Designing a minibinder against Enterococcus signal peptidase I

The target is signal peptidase I from Enterococcus: MYIWANGQLQKKKKKGPYIFICLLLCVVFTYSLHRYHFHQVTGTSMEDTLVNGNIVIVDKFSSLTRYSIIAIQRSSTDEIVKRIIGIPGDSIKVHENELTLHLGNEPHSPTEIFRLSPEAVAQMNHLTYLPENTYFVLGDNPDISEDSRTFGLVSHSRILGKVIFK

The starting binder is: MSRAVEEYLERVLPPEARERVVEFTVELPGGEARVYSTRVGDRVVYVVQPPGTDDAPLPIPYPEAHEDALEYLLAKARRASR

Modelled complex:
């Protein structure tokens, strides 16, 4: 649409920018709904770090690193929050019911020792390192946490994402 | 810095990292924990000494996610102080 101004024909500004802004906002909103998941913390297994009843934001697209807090889908109705301690490639040794886990491959990397349930021993007693796409997880409150010491390694496919807001 | 922490750091850190060690304290229910941090290459290393212990340091982490690693070490220090 053109208008006459200052002795010259000038192009009138279009209302098109409002349409593009609305479309951009819709894209951003849809992406955010797809990327993020809200989770209410239940129980006290993470009590030193997360308070029971708090709502946390889970980022489905964040990379998973050692010590990340993650949400795990244990069953269709059971979603839990734990911390990654063992990552793929960590050296491990199981002797009777004790796991020795090396937290990295550097000379000063720490070693942690855990007592395992029979189920967890059965999963890990033949391994010398954590397999690809598997993780060893703990609650920050070990006295009450049911974690990899009890149920063994967690597959990456069961991880919903990383907790990014607490 | 305690002798136990000094001996541990001398064993596991290169000399330049030992000279750059920064100490600060964090208040926990059992008292103040002492935190030692330094850089080794591009990585930050933490050592946490729980309150009320006989100078036994917690292991040095090797974190890609520095905040998460420190949170974990402080949670361990809190439990050790009980």

Every structure and effect described here comes from a computer prediction of the interface, not from measurement.

Q: What does P59I, in the binder's fourth strand, do?

A: It ranks higher and becomes the incumbent, the design on which further mutations are made. The proline rested against target P110, which isoleucine only grazes. The benefit may be indirect: binder Y8 now meets target H108, binder I60 meets target Y67, and binder P61 shifts from target Y67 to S109.

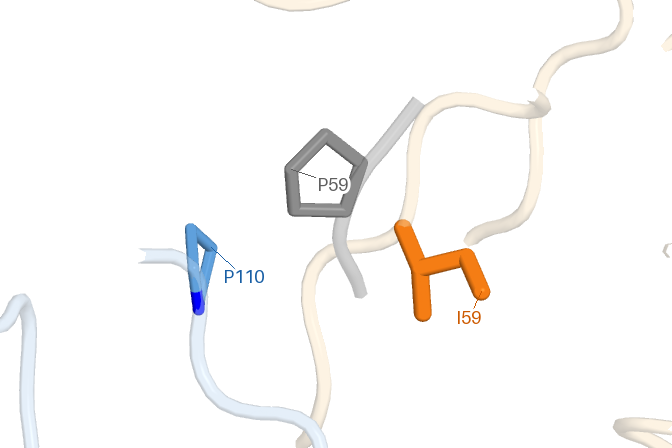
P59I beside target P110, with the old side chain gray, the new one orange and target residues blue. These views use one predicted model apiece and draw its polar contacts as dashes; a bond that most other predictions lack is treated as absent in the text.

Q: How does Y62P, in the loop after that strand, fare?

A: Predicted affinity decreases, so the tyrosine stays. Its ring lay against target E106, whereas proline finds no lasting partner. The contacts just gained by binder Y8, I60 and P61 also vanish, suggesting that Y62 helps position its neighbors.

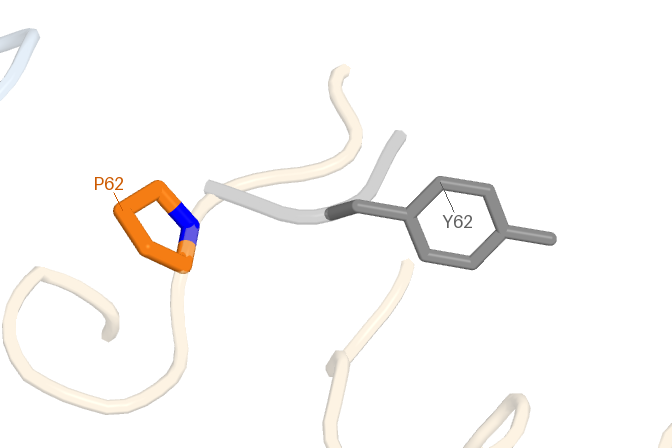
Y62P, with the old binder laid onto the new pose and no target residue near enough to draw.

Q: What about Y72F + R82Y, in the third helix and at the binder's tail?

A: The calculation disfavors the pair, and it is dropped. Phenylalanine keeps the tyrosine's packing against target Y67, R83 and I85. Binder position 82 loses its salt bridge to target D48, while binder R79 gains one to target D143. The lost charge or the lost hydroxyl could be responsible.

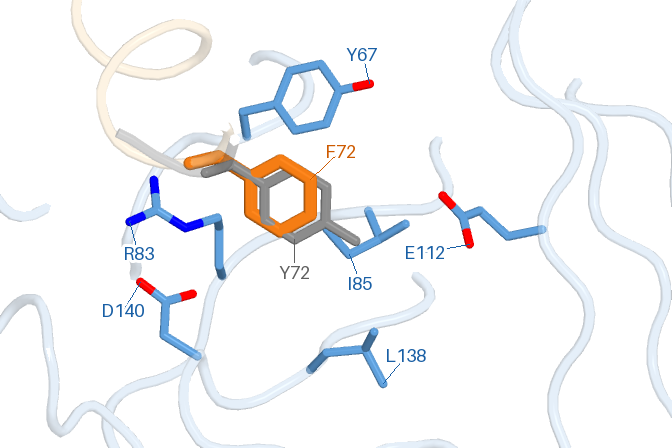
Y72F among target Y67, R83, I85 and E112.

Q: Does shortening a binder loop residue with E64D matter?

A: The rank is about the same, and the incumbent stands. Both acids lie against target T65, so this contact seems not to need the extra length.

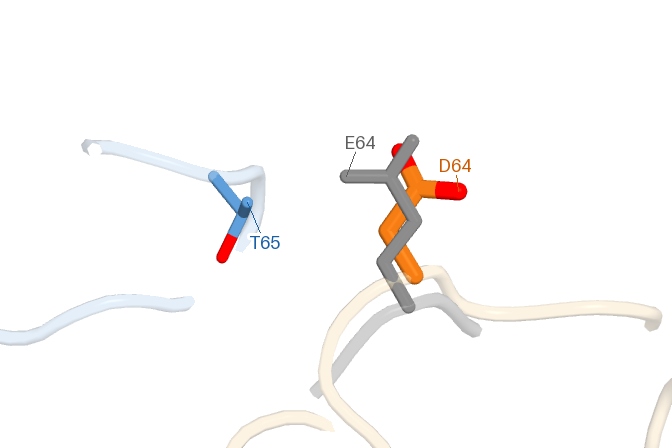
E64D beside target T65.

Q: What happens with D68W, early in the binder's third helix?

A: This variant is expected to be a far weaker binder and is discarded. Aspartate nestled against target Y67 and S68, with a backbone hydrogen bond to target R83 and a salt bridge to target K162. With tryptophan, the binder cannot be placed reliably. A bulky, neutral ring probably suits this partly charged spot poorly.

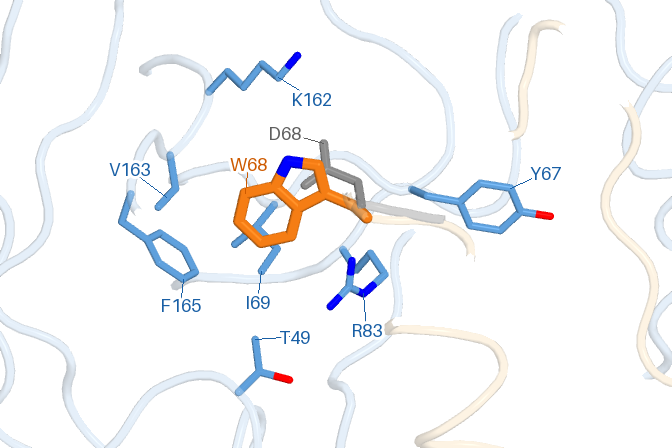
D68W with target Y67, I69, R83 and K162.

Q: And D68L, at the same position?

A: It ranks far lower, again without a trustworthy pose, and D68 stays. Leucine is much nearer aspartate in size, so bulk alone is an unlikely explanation. Putting a hydrocarbon where an acid paired with target K162 may be the shared problem.

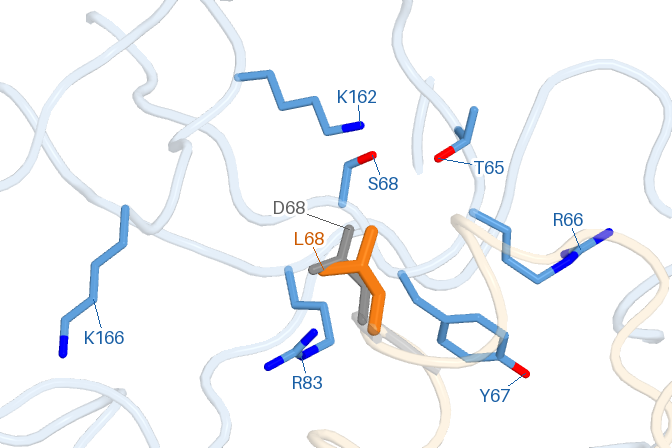
D68L with target Y67, S68, R83 and K162.

Q: What follows from H66P, at the start of that helix?

A: It is predicted to boost binding and joins P59I in the incumbent. Neither residue holds a steady contact with the target, though binder P61 gains packing against target E106. Proline often fits a helix's first turn, so it may steady the preceding loop.

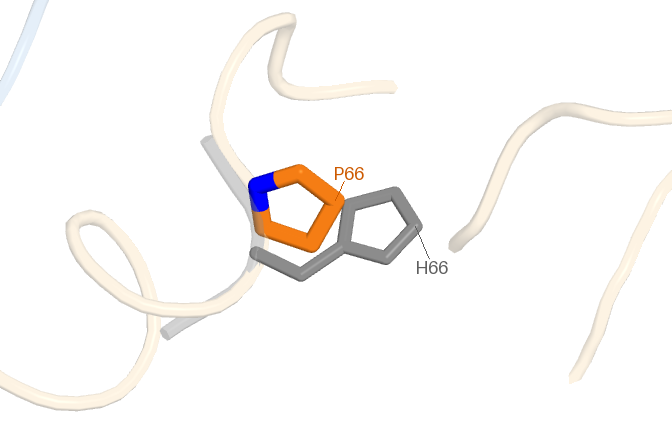
H66P, with no target residue near enough to draw.

Q: How does Y62P behave with P66 in place?

A: Predicted affinity decreases sharply, and the mutation is rejected. The new proline reaches target Y67 but gives up the tyrosine's contact with target E106. Binder Y8 and P61 both leave target H108, and P61 also leaves target E106. The grip on this target loop appears to loosen.

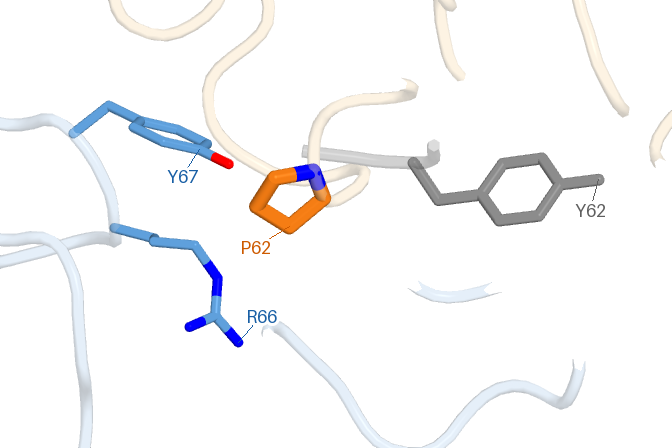
Y62P near target R66 and Y67, with the old binder laid onto the new pose.

Q: What is the effect of Y8L + I59A, in the binder's first helix and fourth strand?

A: The variant ranks lower and is not kept. Leucine loses the ring's packing against target H108, and alanine only brushes target P110. Binder P61 and Y62 both come away from target E106, and P61 from target S109. This pair alone cannot show which mutation matters.

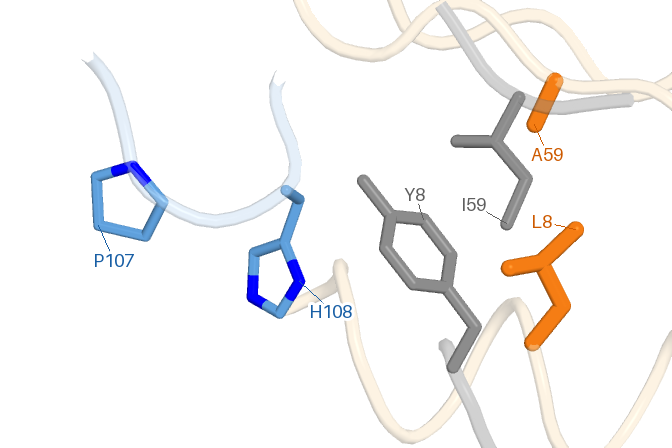
Y8L + I59A near target P107 and H108.

Q: How about Y62K + E64H, both in the binder loop?

A: The calculation strongly disfavors them, so the incumbent remains. The original residues touched target E106 and T65, respectively, but the variant has no dependable pose from which to read new contacts. Although lysine could in principle pair with target E106, nothing here suggests that it can replace the ring.

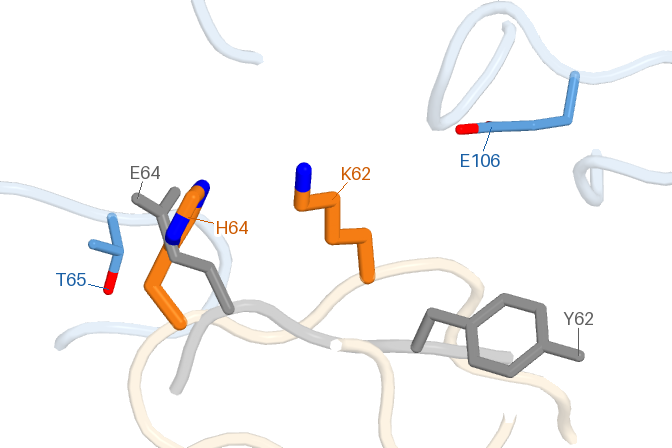
Y62K + E64H with target T65 and E106.

Q: What if D68G removes that helix side chain altogether?

A: It is predicted to diminish binding and is set aside. Glycine keeps the backbone hydrogen bond to target R83 but loses the salt bridge to target K162 and the packing on target Y67 and S68. Contacts with target E106 and H108 slip too. The penalty is smaller than with tryptophan or leucine, so a gap seems easier to tolerate here than a hydrophobic group.

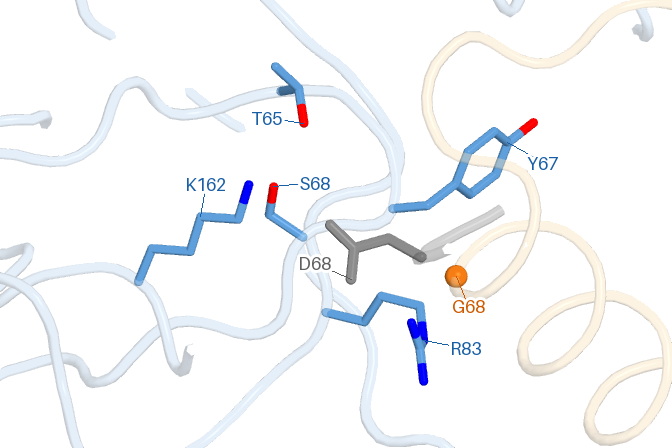
D68G with target Y67, S68, R83 and K162.

Q: Where does A75Y, further along the binder's third helix, rank?

A: About level with the incumbent, which is retained. Tyrosine lies against target D140 as alanine did and adds a hydrogen bond to its backbone. Among other shifts, binder R78 leaves target D48, and binder D68 trades its hydrogen bond to target R83 for one to target S68. Gains and losses may cancel.

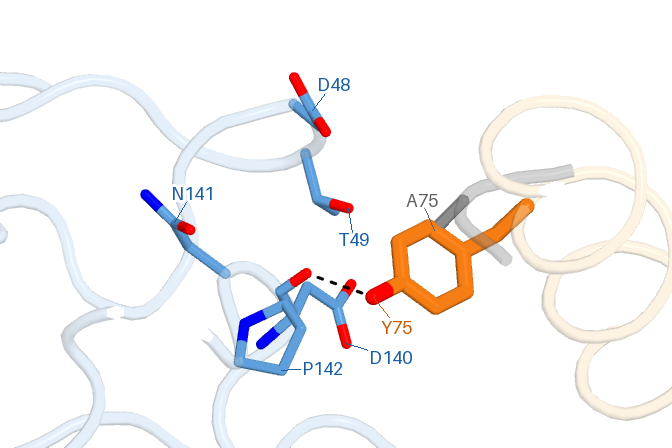
A75Y near target D48, D140, N141 and P142.

Q: What comes of replacing two binder tyrosines with Y8H + Y62Q?

A: A much weaker binder is expected, and both tyrosines stay. Histidine fails to hold target H108, and glutamine leaves target E106 for a glancing touch on target R66. Binder P61 also loses target E106 and S109. These smaller polar residues apparently cannot supply the same packing, though their separate effects are unknown.

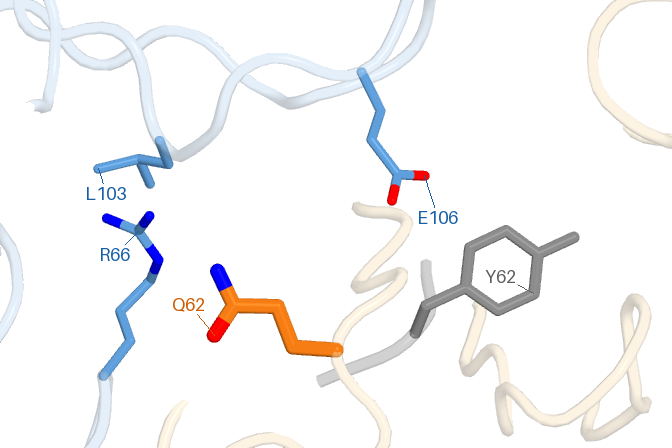
Y62Q with target R66, L103 and E106.

Q: What does I59A do by itself?

A: Predicted affinity is essentially unchanged, and I59 stays. Isoleucine only skimmed target H108 and P110, and alanine still skims P110. This points to Y8L, alone or in combination, as the trouble in Y8L + I59A. Yet binder Y8 loses target H108 here too, so that contact cannot explain the difference. Binder Y62 keeping target E106 this time might.

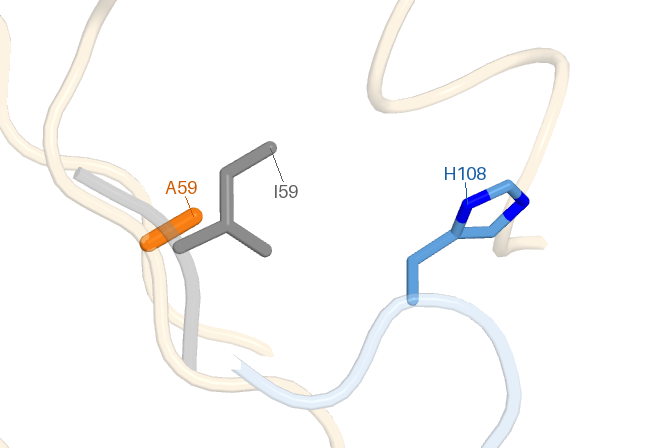
I59A beside target H108.

Q: How does A65M, in the binder loop just before the third helix, turn out?

A: It ranks far lower and is dropped. Alanine lightly touched target T65 and R66. Methionine settles against T65, but binder P61 loses target E106 and H108, and binder R78 loses target D48. The longer side chain may nudge the binder out of position.

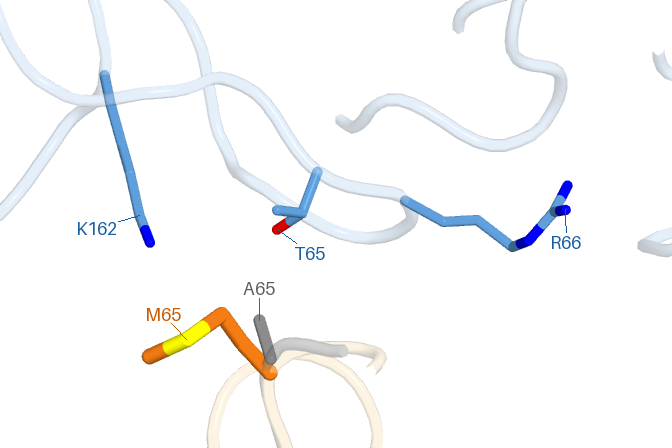
A65M with target T65, R66 and K162.

Q: What about I60E + A65N, in the binder's fourth strand and the following loop?

A: Predicted affinity increases, and both mutations enter the incumbent. Like isoleucine, glutamate lies against target Y67, but it also hydrogen bonds to that tyrosine and reaches target P110. Asparagine just grazes target T65 and K162, while binder D68 loses its contacts with target S68 and R83. Glutamate's mix of packing and polar bonding is a plausible cause, but neither mutation is tested alone.

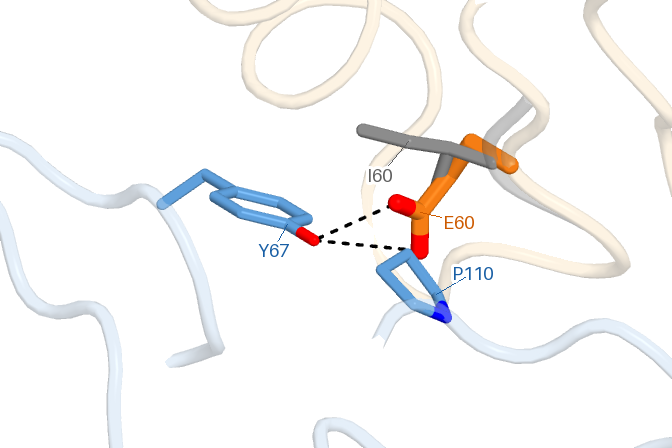
I60E with target Y67 and P110.

Q: What results from Y62L + E71Q, in the binder loop and third helix?

A: The pair is predicted to diminish binding greatly and is rejected. Leucine loses target E106, as do binder R43 and P61. Binder E71 touched target T49 and formed salt bridges with target R83 and K166, whereas neutral glutamine rests on target F165 instead. New contacts from binder R11 to target H108 and binder R79 to target N141 apparently do not compensate. Either mutation could account for the drop.

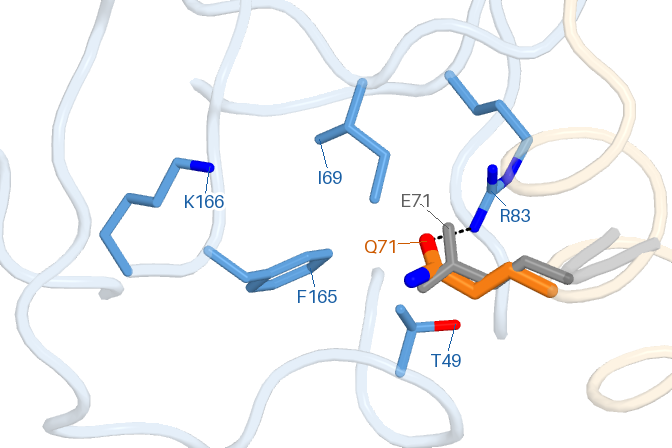
E71Q among target T49, R83, F165 and K166.

The best design carries P59I + I60E + A65N + H66P, ranks far higher than the start and has a confidently predicted interface: MSRAVEEYLERVLPPEARERVVEFTVELPGGEARVYSTRVGDRVVYVVQPPGTDDAPLIEPYPENPEDALEYLLAKARRASR

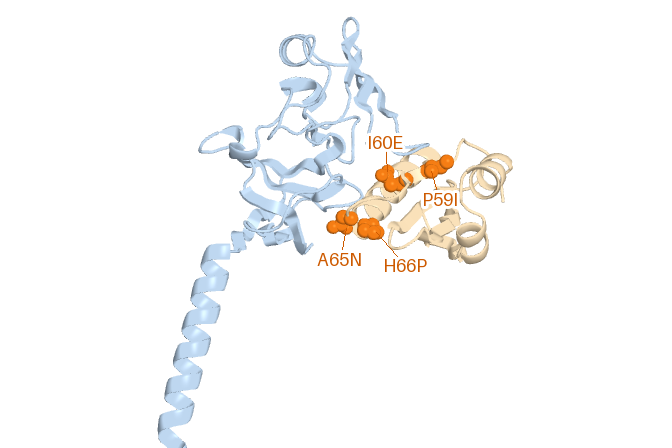
The final complex, with the target pale blue, the binder pale orange and side chains that differ from the start as orange spheres.

The predictions favor a binder helix that brings acids to the target's basic residues and a ring to the surface beside them. Binder D68 pairs with target K162, binder E71 with target R83 and K166, and binder Y72 covers target Y67, R83 and I85. The evidence is firmest for D68, since E71 and Y72 change only alongside other mutations.

They also favor a hold on the target loop from E106 to P110, supplied by binder Y8, V12, R43, P61 and Y62. Tyrosine is preferred at binder position 62, and every variant that loses its contact with target E106 ranks lower. Nearby in the binder, proline is favored at 66, as is glutamate at 60 together with asparagine at 65, while I59A, E64D and A75Y make little difference. The calculation argues against hydrophobic residues or glycine at 68, methionine at 65 and proline at 62, and against gaining one local contact at the cost of the wider interface.